Student: A lone phenylalanine lies among arginines at this site on FliS, a flagellar secretion chaperone from unclassified Bacillota.

The target sequence is: MYTAVYARHAAQQYKTTQVQTANPADLVVMMYDGAIRFIRQGISAIESADLQEAHRSLIRAQDIIAELDRVLDPRAGEIATNLAQLYDYVHRRLVEANVRKDVAPLQEVIGLLTELRDAWAQIARGEGGAGGGGHDRA

The starting 88-residue minibinder is: MSIQKRIKERLKELYEIGKALDELGKSGLLSPSAKSRFIRRAVEILNATDDAIDEDPSFLSMEDDDDDISLDELYKRFIRIALEVARH

Tutor: All structures and outcomes here are computed, not measured. Each variant makes replacements in the binder and is compared with the best design so far.

Student: Should I expect L46→F to boost binding?

Tutor: Yes, a boost is predicted. On binder helix 2, leucine touches the target's M30, while phenylalanine also reaches its L27 and M31. The ring probably covers this hydrophobic patch more fully. F46 carries forward.

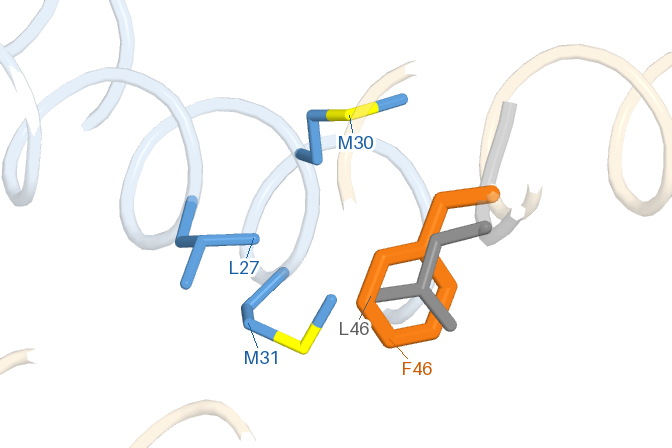
L46→F beside target L27, M30 and M31, with the old side chain gray, the new orange and target residues blue. In every panel, a dashed line is a polar contact in that particular model; a bond that most other predictions lack is treated as absent in the text.

Student: Is binding preserved, improved or reduced following D54→M, L60→Q and K76→R?

Tutor: Greatly reduced, in the prediction. M54 still touches target R37 but cannot form aspartate's salt bridge. Loop residue 60 leaves target F38 and R60 for R56, and R76 lies against target E67. The lost charge pair and hydrophobic contact may both matter. None is kept.

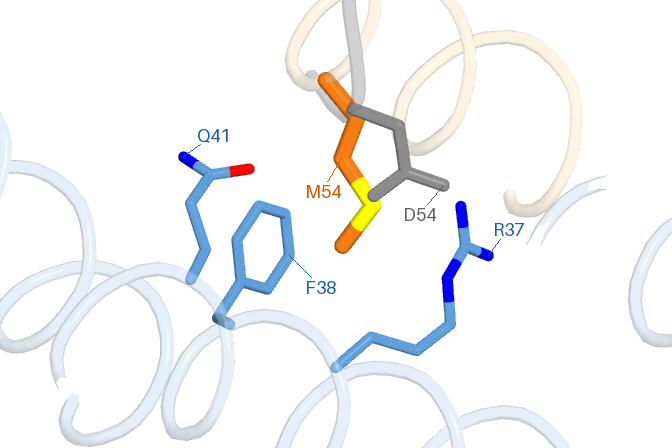
D54→M near target R37, F38 and Q41, with the old binder laid onto the new pose.

Student: How do A42→M, D50→G and I53→A alter the interaction?

Tutor: It is predicted to be sharply diminished, with no reliable bound arrangement. Glycine removes D50's charge pairing with target R37 and may loosen helix 2, while alanine shortens a side chain resting on target R37 and F38. Their effects cannot be separated from M42's.

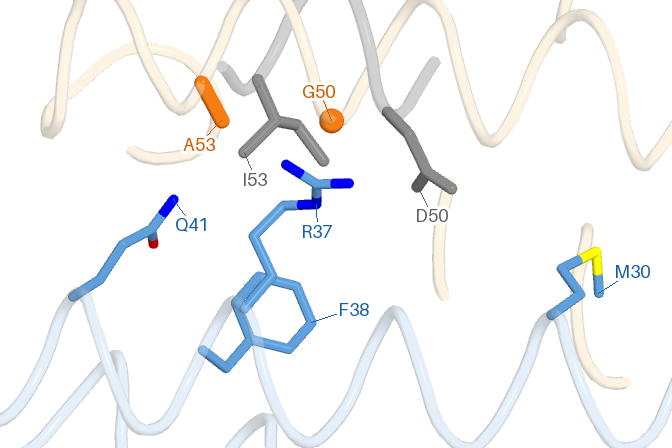
I53→A and D50→G near target M30, R37, F38 and Q41.

Student: Can you tell me whether I39→L, V43→I and D72→N improve or worsen binding?

Tutor: They worsen predicted binding greatly, and the binder shifts. Residue 39 leaves target N23 and only grazes P24 and L27, while residue 43 stays on target M30. D72's salt bridge to target R60 becomes a hydrogen bond, plausibly a weaker link.

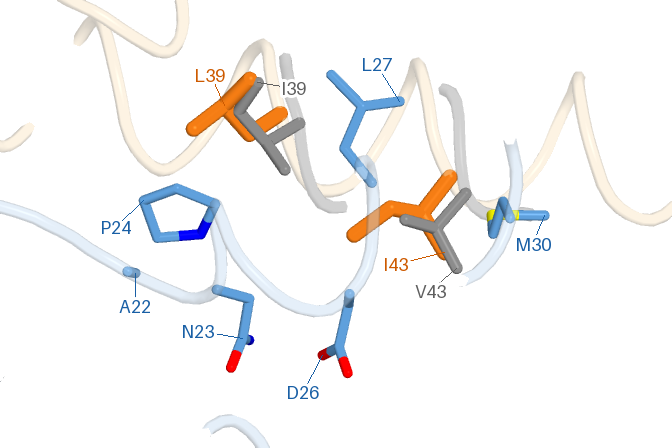
V43→I and I39→L near target N23, P24, L27 and M30.

Student: Should I expect a boost from E9→A, S31→P and S61→D?

Tutor: Yes, a boost is expected. In the binder's loop, S61 hydrogen-bonds to target R56 and R60; aspartate forms salt bridges with both, despite target E53 nearby. That is the likeliest explanation, though not isolated, as positions 9 and 31 make no lasting contact. All three carry forward.

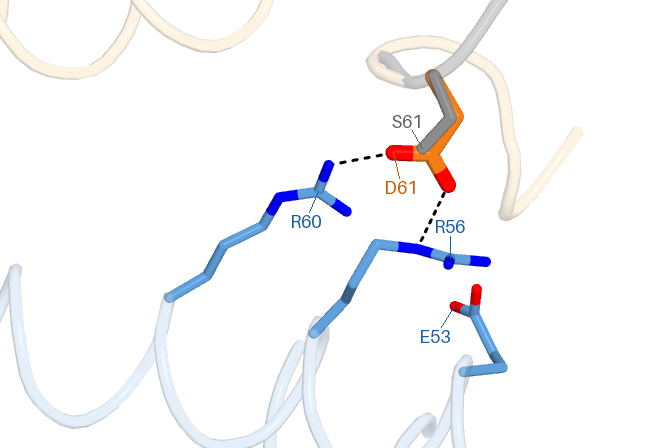
S61→D beside target E53, R56 and R60.

Student: Is binding preserved, improved or reduced with R40→I, P57→L and E84→K?

Tutor: Heavily reduced, by prediction, leaving no dependable placement. E84 pairs with target R70, so lysine could turn attraction into repulsion. R40 and P57 have little contact to lose, though replacing them may also contribute.

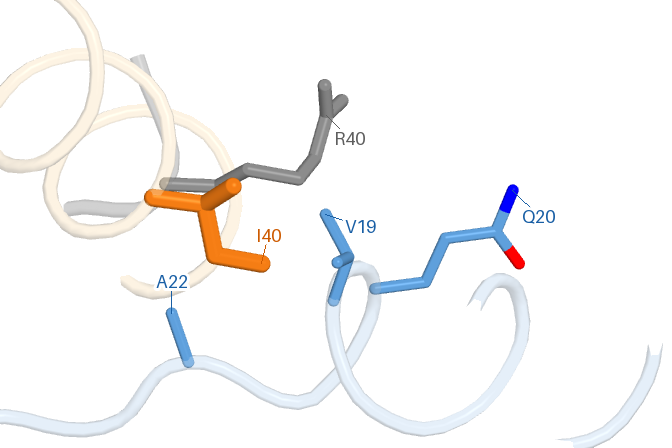
R40→I near target V19, Q20 and A22, with the variant laid onto the earlier design's pose.

Student: State how R40→H and Y75→I alter the interaction.

Tutor: The modelled interaction is greatly diminished. H40 gains contact with target Q20 and T21, but residue 75, on helix 3, loses target F38. Losing that aromatic pairing may outweigh the gain.

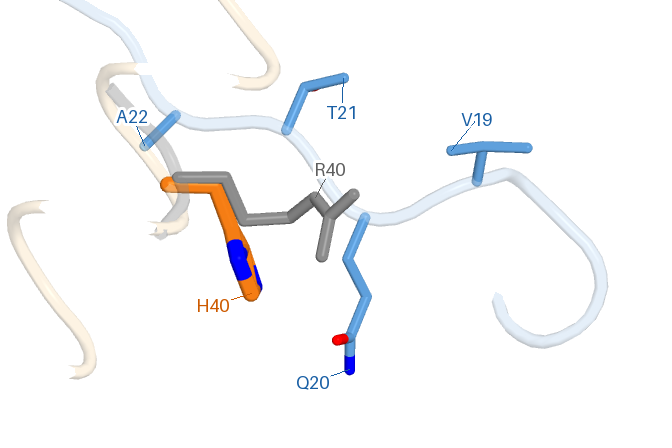
R40→H near target V19, Q20, T21 and A22.

Student: Does V43→F improve or worsen binding?

Tutor: It worsens predicted binding. Phenylalanine keeps valine's contacts with target D26 and M30 and adds A22, but binder I39 loses target P24 and binder L83 loses target L27. The ring's bulk seems to disturb neighboring packing.

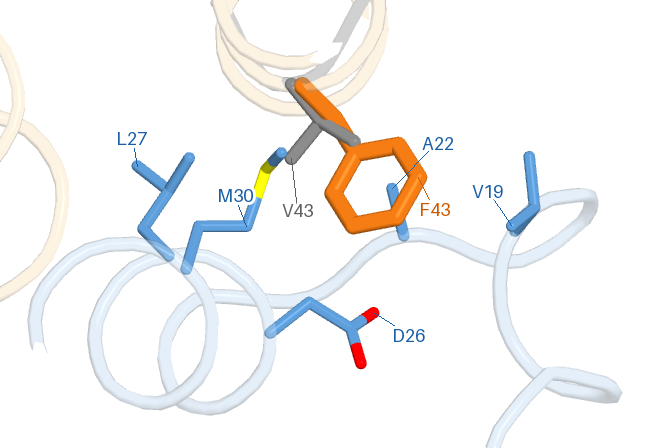
V43→F near target A22, D26, L27 and M30.

Student: Should R40→E and A86→K boost binding?

Tutor: No, expect a steep decline, with no trustworthy docking. A86 sits at the edge of target P24 and L27, a nonpolar spot that may not suit a long, charged lysine. The charge reversal at 40 could also hurt.

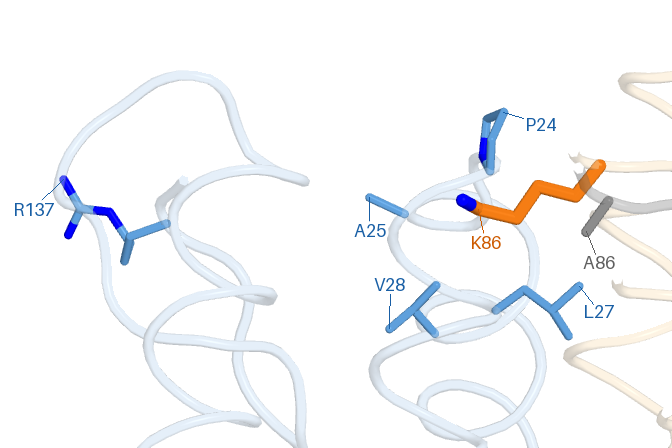
A86→K near target P24, L27, V28 and R137.

Student: Is binding preserved, improved or reduced following D72→E and Y75→F?

Tutor: Reduced, the prediction says. Residue 72 keeps its salt bridge to target R60, and residue 75 still meets target F38, so the contacts don't explain the decline.

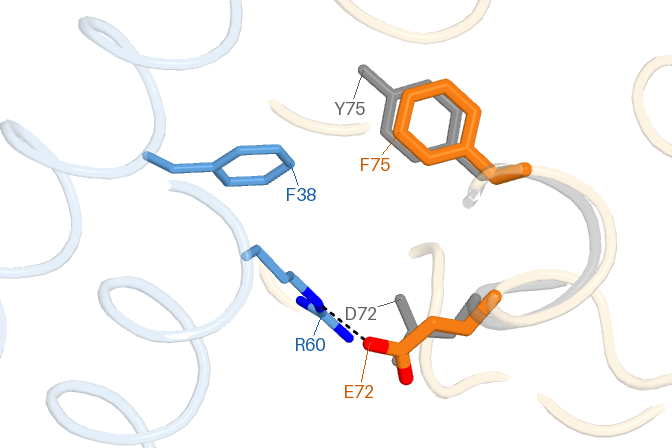
D72→E and Y75→F beside target F38 and R60.

Student: How do L60→A and E84→M alter the interaction?

Tutor: It is computed to be severely diminished, and the binder's position becomes uncertain. Alanine lacks leucine's reach toward target F38 and R60, and methionine cannot form E84's salt bridge with target R70. Either loss could be responsible.

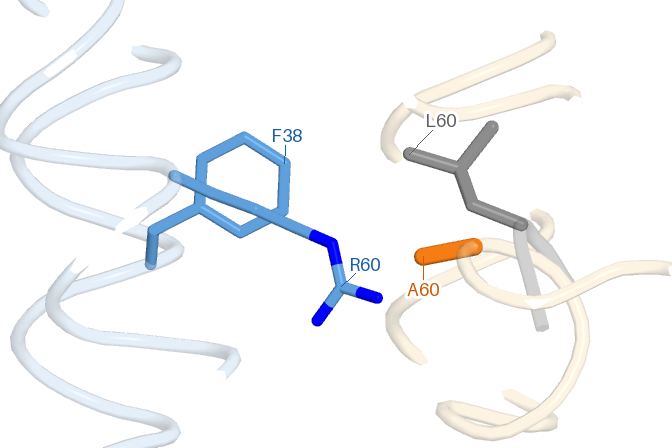
L60→A beside target F38 and R60.

Student: Does D72→E alone improve or worsen binding?

Tutor: Neither; the prediction looks neutral, so D72 stays. Either acid pairs with target R60. This points to Y75→F as the cause of that earlier pair's decline, suggesting tyrosine's hydroxyl matters.

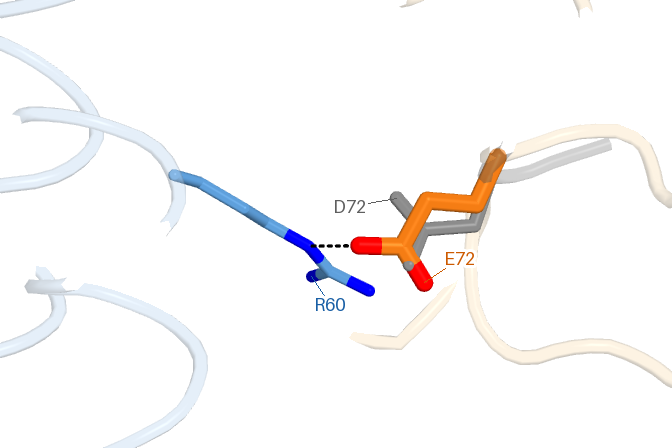
D72→E beside target R60.

Student: Should I expect A42→I and A86→D to boost binding?

Tutor: No, expect a decline. Residue 42 only brushes target L27 either way, while D86 now presses against that leucine, and binder I39 loses target P24. A charge against a hydrophobic side chain is probably costly.

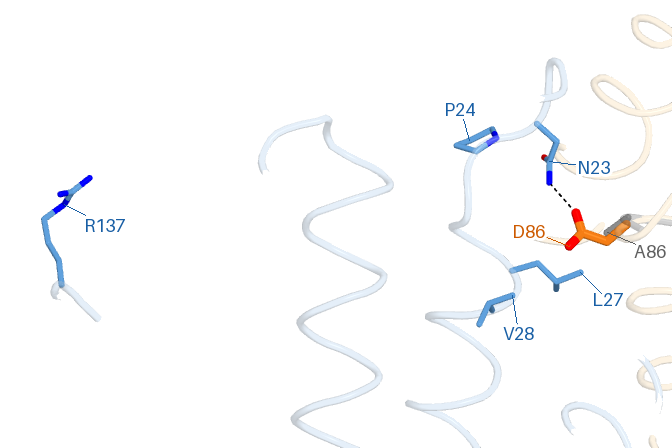
A86→D near target P24, L27, V28 and R137.

Student: Is binding preserved, improved or reduced with Q4→V and I53→L?

Tutor: Improved, as modelled, and both carry forward. Leucine rests on target R37 and F38 just as isoleucine does, and position 4, on helix 1, has no steady target partner. The contacts offer no clear reason.

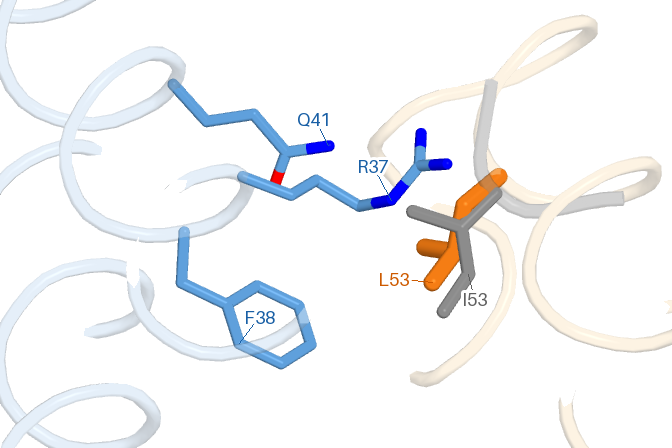
I53→L beside target R37, F38 and Q41.

Student: State how S33→E and R41→E alter the interaction.

Tutor: They leave the predicted interaction about the same. Neither helix 2 position engages the target before or after, which may be why added acids are tolerated. Neither is kept.

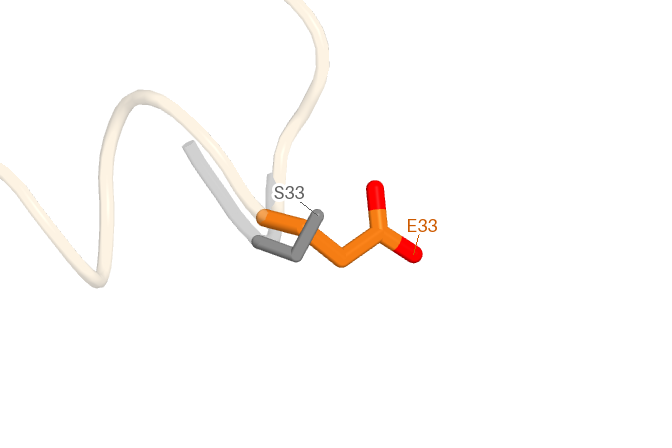
S33→E, with no target residue close enough to draw.

Student: Can you tell me whether L83→V improves or worsens binding?

Tutor: It worsens predicted binding greatly. From helix 3, leucine nestles among target M31, E67, L68 and V71. Valine loses E67 and L68 while picking up target R70, and binder F46 loses target M31. The shorter side chain probably underfills this space.

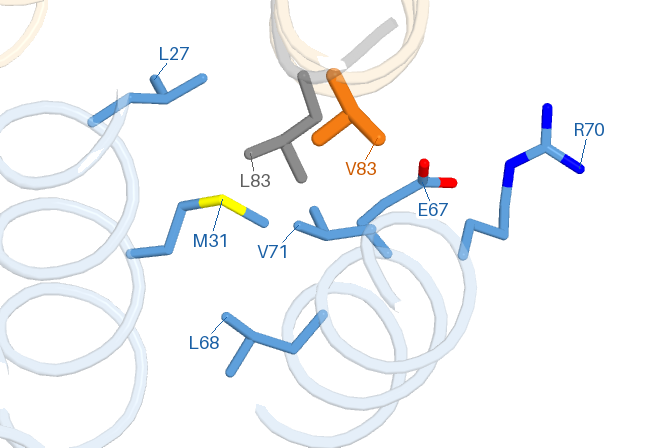
L83→V among target M31, E67, L68, R70 and V71.

Student: Should I expect a boost from A20→E and L53→I?

Tutor: Yes, a boost is predicted, and both are kept. Restored I53 touches the same target R37 and F38, while residue 20 makes no steady contact. With 53 back where it began, Q4→V and A20→E together appear helpful, perhaps through the binder's fold.

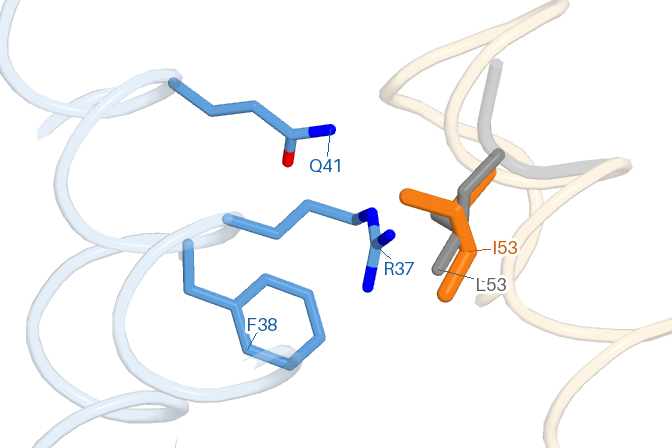
L53→I beside target R37, F38 and Q41.

Student: Is binding preserved, improved or reduced following K35→W, R80→K and L83→M?

Tutor: Sharply reduced, by prediction, with no credible bound structure. Beforehand, R80 pairs with target E67, L83 sits against target L27, M31, L68 and V71, and K35 skims target P24. Charge and hydrophobicity may need the original shapes, or tryptophan may intrude.

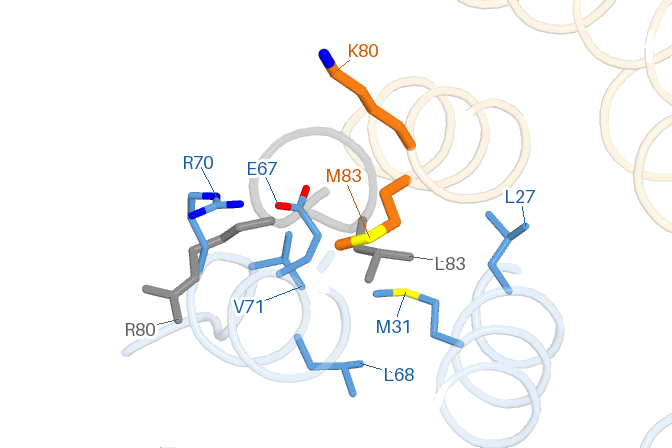
L83→M and R80→K near target L27, M31, E67, L68, R70 and V71.

Student: Which design comes out best overall?

Tutor: The one carrying Q4→V, E9→A, A20→E, S31→P, L46→F and S61→D. It is predicted to bind far better than the start, with a confidently modelled interface.

Its sequence is: MSIVKRIKARLKELYEIGKELDELGKSGLLPPSAKSRFIRRAVEIFNATDDAIDEDPSFLDMEDDDDDISLDELYKRFIRIALEVARH

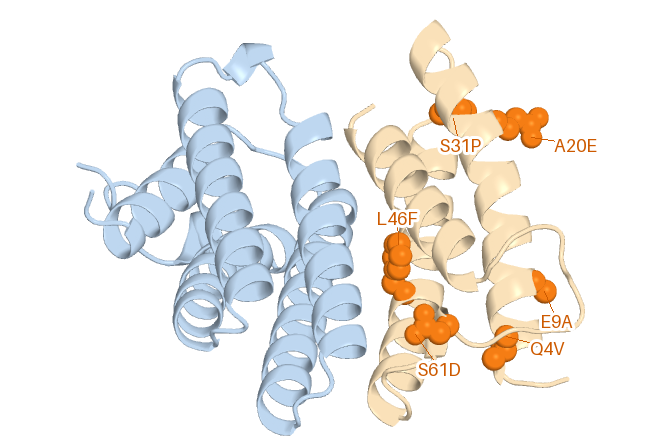
The final complex, with the target pale blue, the binder pale orange and side chains that differ from the start as orange spheres.

Student: What does this target want from a binder?

Tutor: The predictions favor well-fitted hydrophobic side chains over the target's L27, M30, M31, L68 and V71: phenylalanine at binder position 46, leucine at 83 and a small valine at 43, with I79 alongside. Around target F38, they favor tyrosine at 75, leucine at 60, and isoleucine or leucine at 53.

They also favor acids facing the target's arginines: D50 and D54 for R37, D61 for R56 and R60, either acid at 72 for R60, and E84 for R70. Binder K76 and R80 complement target D63 and E67.

They disfavor a bulky ring at 43 and a shorter side chain at 83. Charge at 86 and removal of those interface acids also look worth avoiding, though that evidence comes from combined replacements.